Nanobody side chains at a helical site on ZapA

A helical surface of the bacterial cell division protein ZapA sets leucines and other nonpolar side chains beside a cluster of glutamates, so a binder must accommodate grease and charge at close quarters. All structures and binding outcomes here were computed, and none came from an assay.

ZapA target: MKQSHLVTVLGREISVRSSAPVERVREIEGFVNARLREIGSALKSGDAQLVLALALLNTAEELLELRAAGERGASLDDRLQGMIARLEKV

Starting nanobody: QVQLQESGGGLVQPGGSLRLSCAASGFPIILALLRWYRQAPGEEREFVAFIGSVLGITNYADSVKGRFTISRDNGKNTLYLQMNSLKPEDTAVYFCVAKELFGEDSWGQGTQVTVSS

Modelled complex:
Amino acid sequence: MKQSHLVTVLGREISVRSSAPVERVREIEGFVNARLREIGSALKSGDAQLVLALALLNTAEELLELRAAGERGASLDDRLQGMIARLEKV
Amino acid sequence: QVQLQESGGGLVQPGGSLRLSCAASGFPIILALLRWYRQAPGEEREFVAFIGSVLGITNYADSVKGRFTISRDNGKNTLYLQMNSLKPEDTAVYFCVAKELFGEDSWGQGTQVTVSS
Repeated sequence: MKQSHLVTVLGREISVRSSAPVERVREIEGFVNARLREIGSALKSGDAQLVLALALLNTAEELLELRAAGERGASLDDRLQGMIARLEKV
Repeated sequence: QVQLQESGGGLVQPGGSLRLSCAASGFPIILALLRWYRQAPGEEREFVAFIGSVLGITNYADSVKGRFTISRDNGKNTLYLQMNSLKPEDTAVYFCVAKELFGEDSWGQGTQVTVSS
């Protein structure tokens, strides 16, 4: 059952339809905003597009580095594949 | 511009513990991939541990799993390595290494860890 969730990212509200539990949506929202605040503080920048771009690029590099380093770690690899599959549905 | 300063090395008995620190300047560590490497005399540099920039996922060499813990404090711009249950085989110079997005690795000067009975 899909529901509409109002998610705030860098002060901007986004409506997201998902079958995920509300608690999971709040968890993801909190995690994302905490990371974006840390990056924004480190850059001393109010440019939301720059902060989002750097967060995405650094997240991608981290995932690619982890994939290369932990090819034999089956449980970690399974979690990465699960995250990639979820991102593909967006 | 990017500078890494390790500290916390020393002489310790087998089974002992040490905590290494790596203070970073010239860049915020939230934007860097961070690693510890080590090098024993006459050996090549060996990967020890990794911590990711945004997600904070960790990875360890098999030789240190369960004994070493990598962590960071973004507010202090500092990387840590907690080393427990130390063995003579852990004797080495320990280096912190940072890579900014699309950049090359930046290395600290190293700190000596000696585990001797």

Numbering is sequential along each chain, not by an antibody scheme. Every mutation was in the nanobody, and each candidate was built from and compared with the working design, the best so far.

The first candidate, L101->E, replaced a CDR3 leucine that rested on ZapA L57 and E61. It scored below the starting design. The glutamate only grazed ZapA L54, probably because an acid suited neither of the former partners.

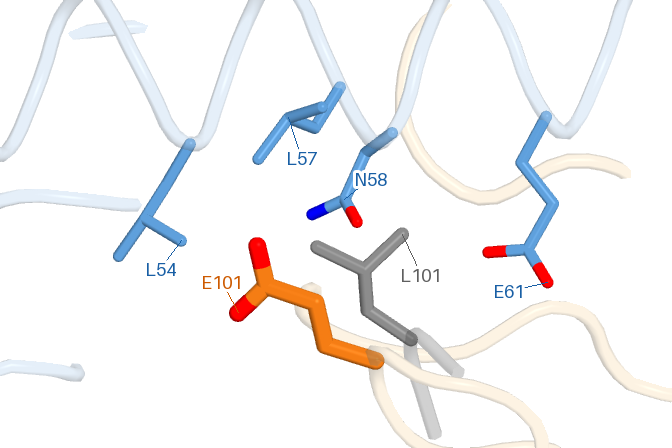
L101->E, with the old side chain gray, the new one orange, and ZapA L54, L57, N58 and E61 blue. Only one of the repeated predictions is pictured each time, with dashes for its possible hydrogen bonds; the text follows the consensus of the predictions, so the two can differ.

In CDR1, P28->I changed a proline lying against ZapA A42. This was expected to enhance affinity and was carried forward. Isoleucine also reached ZapA L43, and nanobody I30 gained contact with ZapA R35 and E38, so the benefit may have involved the wider loop.

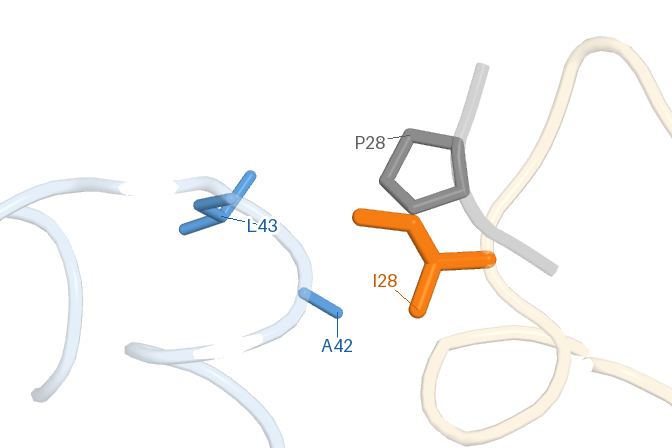
P28->I beside ZapA A42 and L43.

S53->R/N59->L/K99->Y altered a serine hydrogen-bonded to ZapA N58 and E62, an asparagine touching ZapA L76, and a lysine salt-bridged to ZapA E61. The candidate scored far below the working design. No reliable complex was predicted; crowding at 53 and loss of the lysine's charge were both plausible causes.

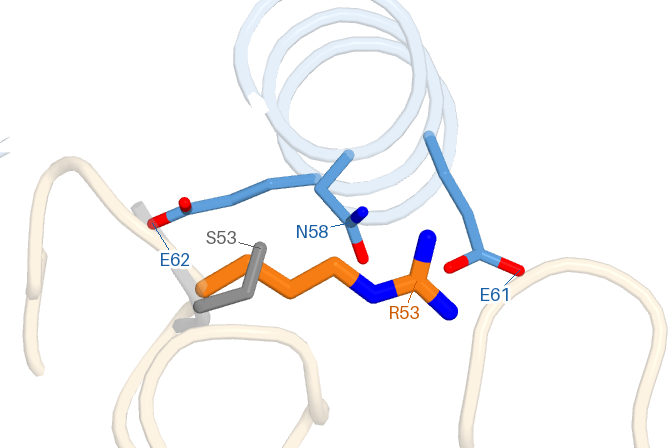
S53->R laid onto the earlier pose, with ZapA N58, E61 and E62.

L33->I rebranched a CDR1 side chain lying across ZapA E61, E62 and E65. Predicted affinity was essentially unchanged, and leucine stayed. Isoleucine lost E62 but kept the other two glutamates, which apparently sufficed.

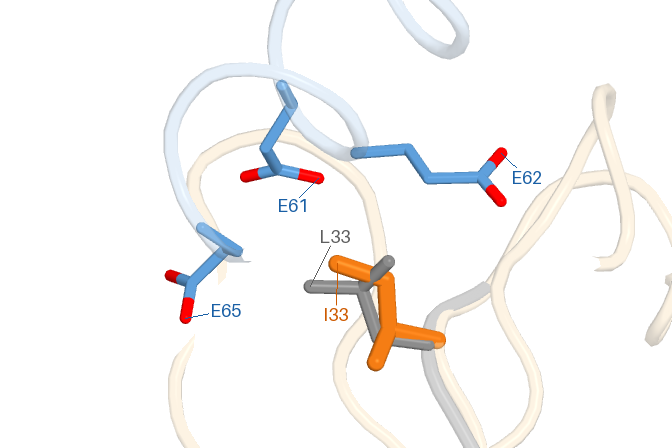
L33->I beside ZapA E61, E62 and E65.

L34->M/I57->L/E100->Q spanned all three loops. L34 had no steady partner, I57 touched ZapA L66 and M83 and bonded to its E62 through the backbone, and E100 brushed ZapA E61. The candidate scored above the working design and replaced it. All three positions kept the same contacts, leaving the gain unexplained, although a better leucine fit or removal of an acid near E61 could have contributed.

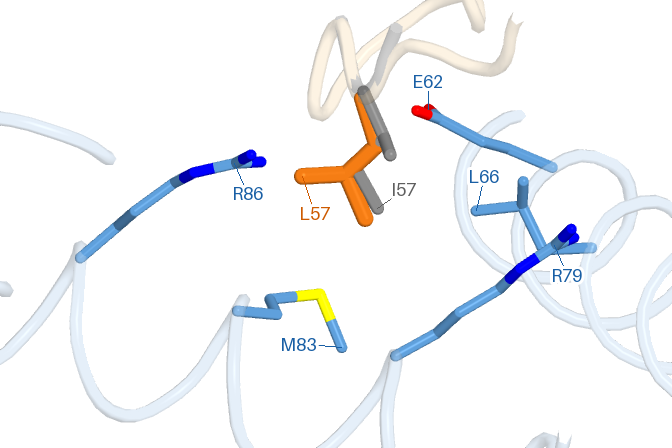
I57->L with ZapA E62, L66 and M83.

R35->K/L57->I exchanged the nanobody arginine salt-bridged to ZapA E65 and reverted the leucine lying on ZapA L66 and M83. The pair was expected to reduce affinity. The shorter lysine scarcely reached E65, and isoleucine lacked the M83 contact here, so either loss might have been responsible.

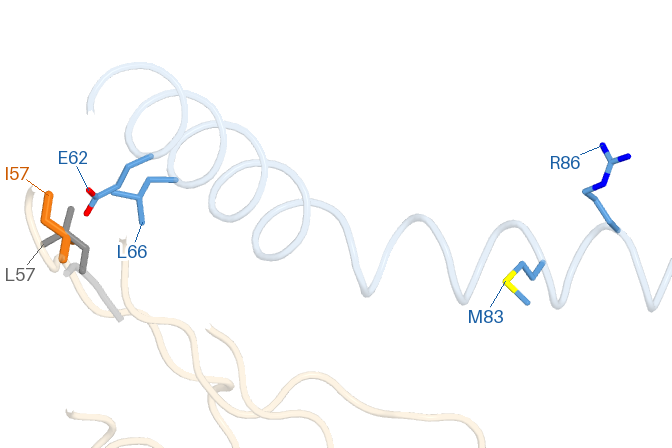
L57->I with ZapA E62, L66 and M83.

I28->P/G103->S restored proline where isoleucine touched ZapA A42 and L43, and changed a CDR3 glycine with no steady partner. Scoring above the working design, this candidate took its place. Proline kept only A42, but nanobody L31 picked up L43, perhaps making isoleucine dispensable. S103 made no lasting contact, and the two mutations' contributions could not be separated.

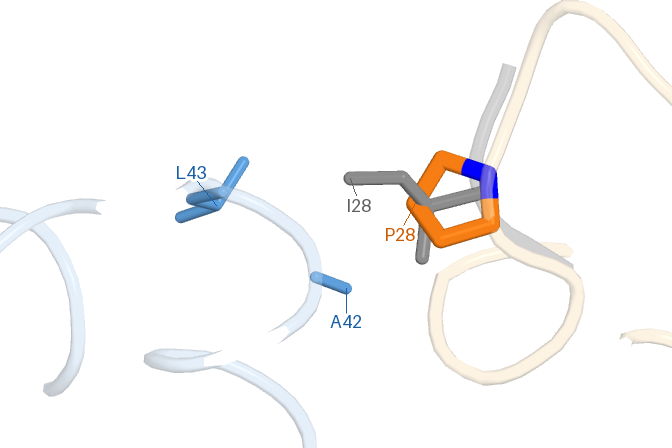
I28->P beside ZapA A42 and L43.

G52->T added a side chain to a CDR2 glycine that lightly touched ZapA E62. It scored far below the working design. Threonine hydrogen-bonded to E62, but the nanobody shifted toward ZapA L80, I84 and L87, and its L31 and L33 lost earlier contacts. The original pose probably had no room for threonine.

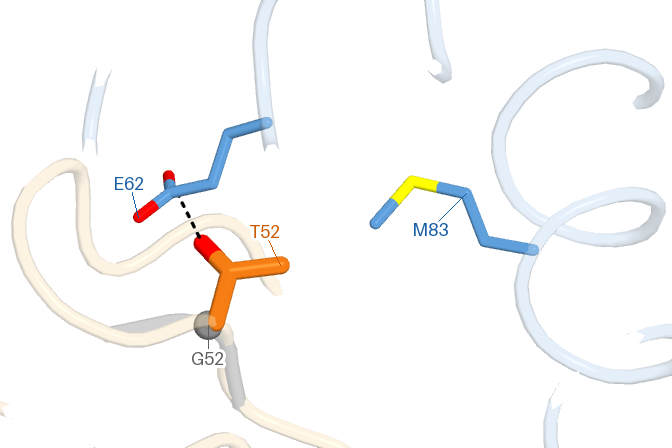
G52->T with ZapA E62 and M83, the old binder laid onto the new pose.

L55->F enlarged a CDR2 leucine nestled among ZapA F31, T59, E62 and L63. The mutation was expected to reduce affinity. Phenylalanine kept the backbone bond to E62 but packed against only F31 and T59, suggesting that a flat ring fitted less well than a branched chain.

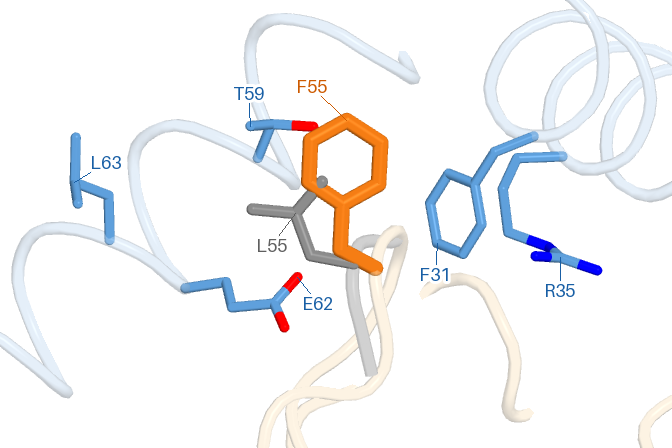
L55->F among ZapA F31, T59, E62 and L63.

I30->H/S53->K/V54->T changed an isoleucine on ZapA I39, the serine bonded to ZapA N58 and E62, and a valine among ZapA R35, A55, N58 and T59. The result scored far below the working design and could not be docked with confidence. A long lysine at 53, or added polarity at two nonpolar positions, may have been to blame.

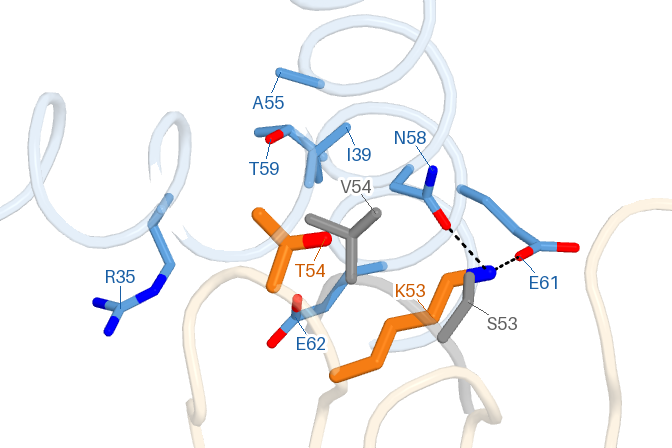
V54->T and S53->K with ZapA R35, A55, N58, T59 and E62.

L31->V/L33->T/Q100->N shortened three side chains. L31 had touched ZapA I39, L43 and N58, L33 had covered its three glutamates, and Q100 had grazed its E61. Together the mutations were expected to reduce affinity sharply. V31 and T33 retained only marginal contact, N100 had no steady partner, and nanobody K99 lost its salt bridge. The shorter chains seemed unable to span the gap.

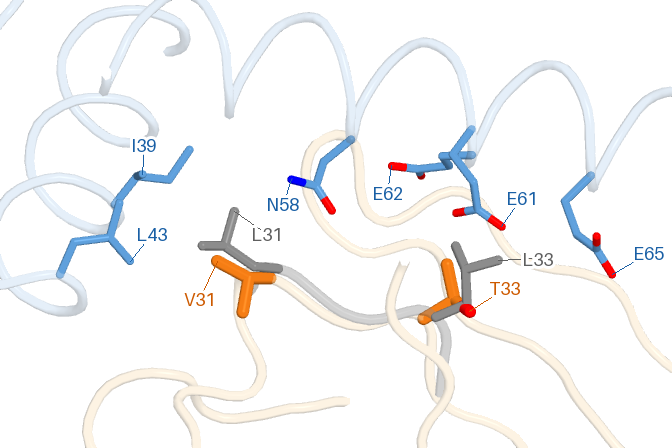
L31->V and L33->T with ZapA I39, L43, N58, E61, E62 and E65.

S53->A removed the hydroxyl that bonded to the backbone of ZapA N58. This candidate scored below the working design. Alanine still touched N58 and kept its backbone bond to ZapA E62, pointing to the missing hydroxyl bond as the likely cost.

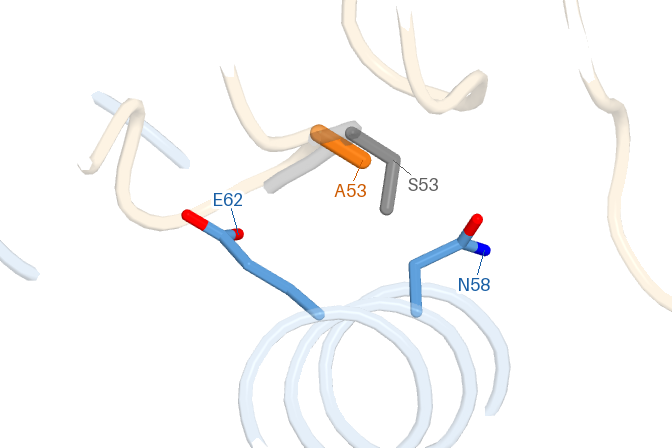
S53->A beside ZapA N58 and E62.

L33->D/S53->E/L55->F replaced the leucine over the ZapA glutamates, the serine bonded to ZapA N58, and the leucine beside ZapA F31. It scored far below the working design, with no dependable pose. Phenylalanine had already been unfavorable alone, and two new acids near the glutamates probably added repulsion.

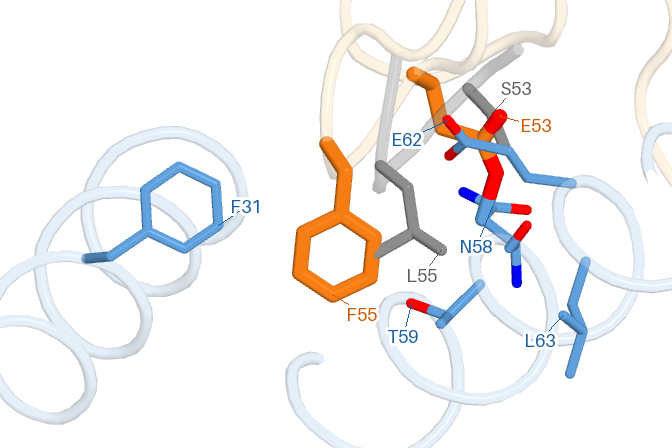
L55->F and S53->E with ZapA F31, N58, T59, E62 and L63.

P28->K/L101->E placed charges where proline met ZapA A42 and leucine met ZapA L57 and E61. The combination was expected to reduce affinity greatly. Lysine kept A42 and glutamate kept L57, but the new acid sat near E61, while nanobody I30 and L31 lost hold of ZapA I39. Repulsion and looser CDR1 packing may both have mattered.

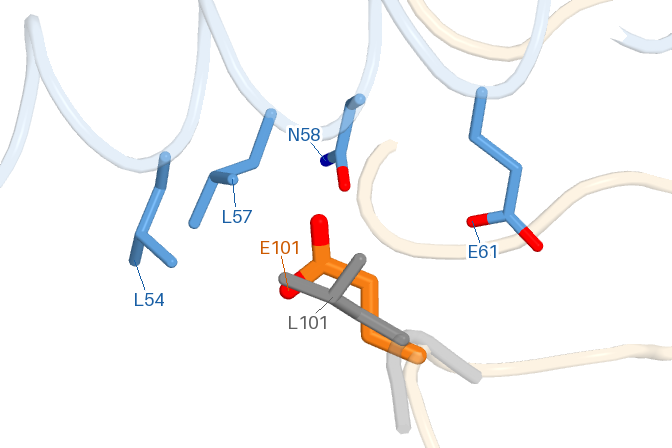
L101->E beside ZapA L54, L57, N58 and E61.

L33->F/S53->D/L55->Q changed three residues that all contacted ZapA E62. The candidate scored far below the working design. Without a trustworthy pose, the cause remained open: a bulky ring at 33, an acid beside E62, or an amide in a largely nonpolar niche.

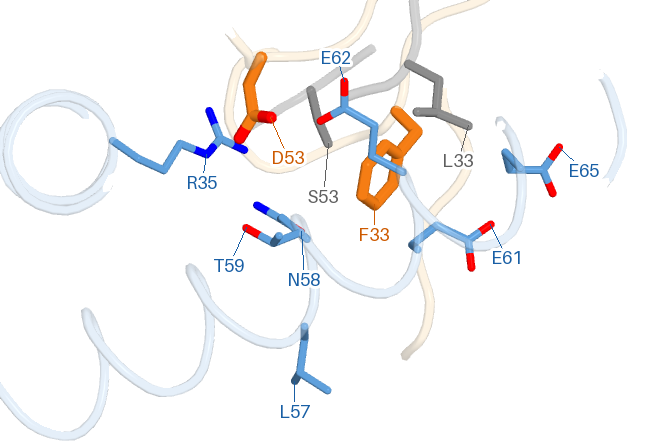
L33->F and S53->D with ZapA N58, E61, E62 and E65.

L101->H put a polar ring in place of the leucine on ZapA L57 and E61. It was expected to reduce affinity markedly. Histidine kept L57 and hydrogen-bonded to ZapA N58, but left E61, and nanobody L31 and V54 lost some packing. The new bond apparently could not repay that disturbance.

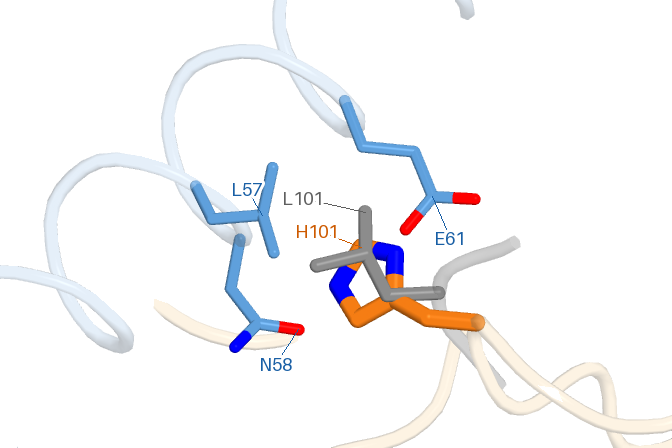
L101->H beside ZapA L57, N58 and E61.

L31->V, now alone, trimmed the leucine touching ZapA I39, L43 and N58. It scored below the working design. Valine missed L43, suggesting that reach mattered. The setback was smaller than when L33->T/Q100->N accompanied it, implying that one or both had added to that loss.

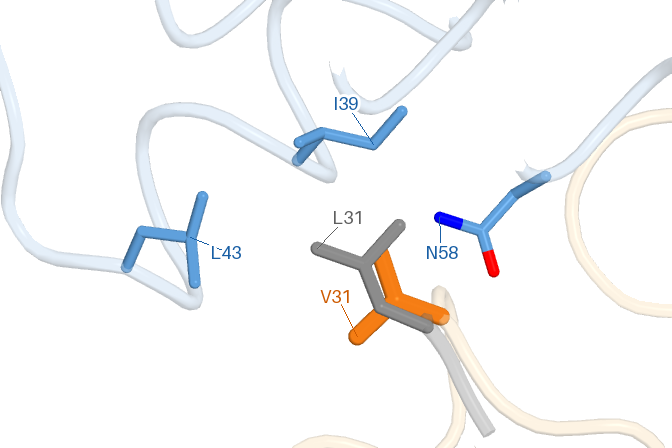
L31->V beside ZapA I39, L43 and N58.

V54->I lengthened the valine that sat among ZapA R35, A55, N58 and T59 and made backbone bonds to ZapA R35 and E62. The candidate scored about level with the working design, so valine remained. Every contact persisted, and the extra carbon seemed to be merely tolerated.

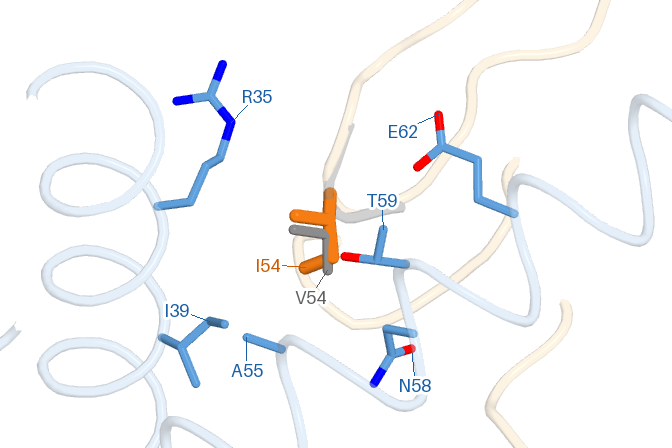
V54->I among ZapA R35, A55, N58, T59 and E62.

F50->H/L101->N replaced a CDR2 phenylalanine on ZapA E65 and L66 and the leucine on ZapA L57 and E61. The pair was expected to reduce affinity substantially. Histidine made no steady contact. Asparagine kept L57 and hydrogen-bonded to ZapA N58 and E61, but nanobody K99 lost its salt bridge. Polar bonds again appeared a poor exchange for nonpolar packing, though neither mutation was tested alone.

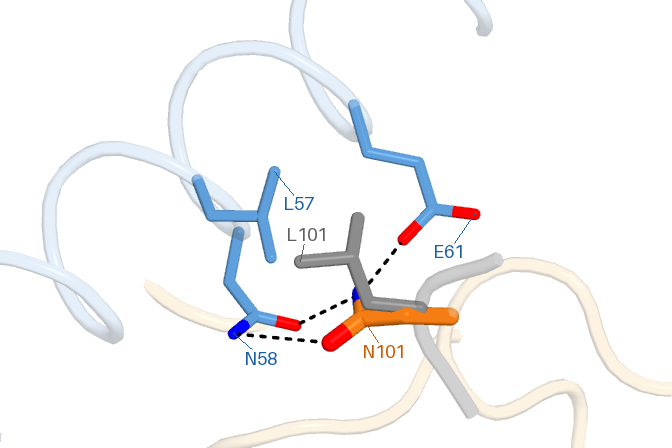
L101->N beside ZapA L57, N58 and E61.

The best design overall carried L34->M/I57->L/E100->Q/G103->S, with position 28 back at proline. It scored far above the start, and its interface was predicted with moderate confidence.

Final nanobody: QVQLQESGGGLVQPGGSLRLSCAASGFPIILALMRWYRQAPGEEREFVAFIGSVLGLTNYADSVKGRFTISRDNGKNTLYLQMNSLKPEDTAVYFCVAKQLFSEDSWGQGTQVTVSS

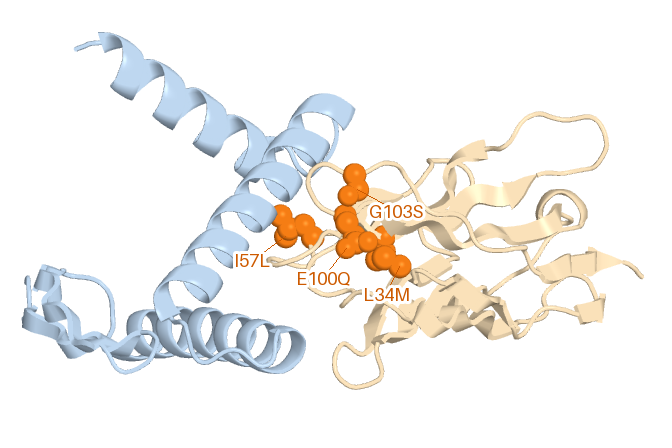
The final complex, with ZapA pale blue, the nanobody pale orange, and side chains that differ from the start as orange spheres.

The predictions favored a nanobody whose CDR2 backbone, from 53 to 57, hydrogen-bonded to ZapA E62. That loop did best with glycine at 52, serine at 53, valine or isoleucine at 54, and leucine at 55; leucine at 57 was supported only in combination. Around it, the preferred side chains were nonpolar: leucine at 31 to reach ZapA I39 and L43, leucine or isoleucine at 33 along the glutamates, and leucine at 101 against ZapA L57. Nanobody F50 added packing, while its R35 and K99 paired with ZapA E65 and E61, respectively, though none of these three was varied alone. The predictions disfavored added bulk at 52, large or charged residues at 53, acids facing the glutamates, a shorter chain at 31, a ring at 55, and polar replacements at 101, even those that formed new hydrogen bonds.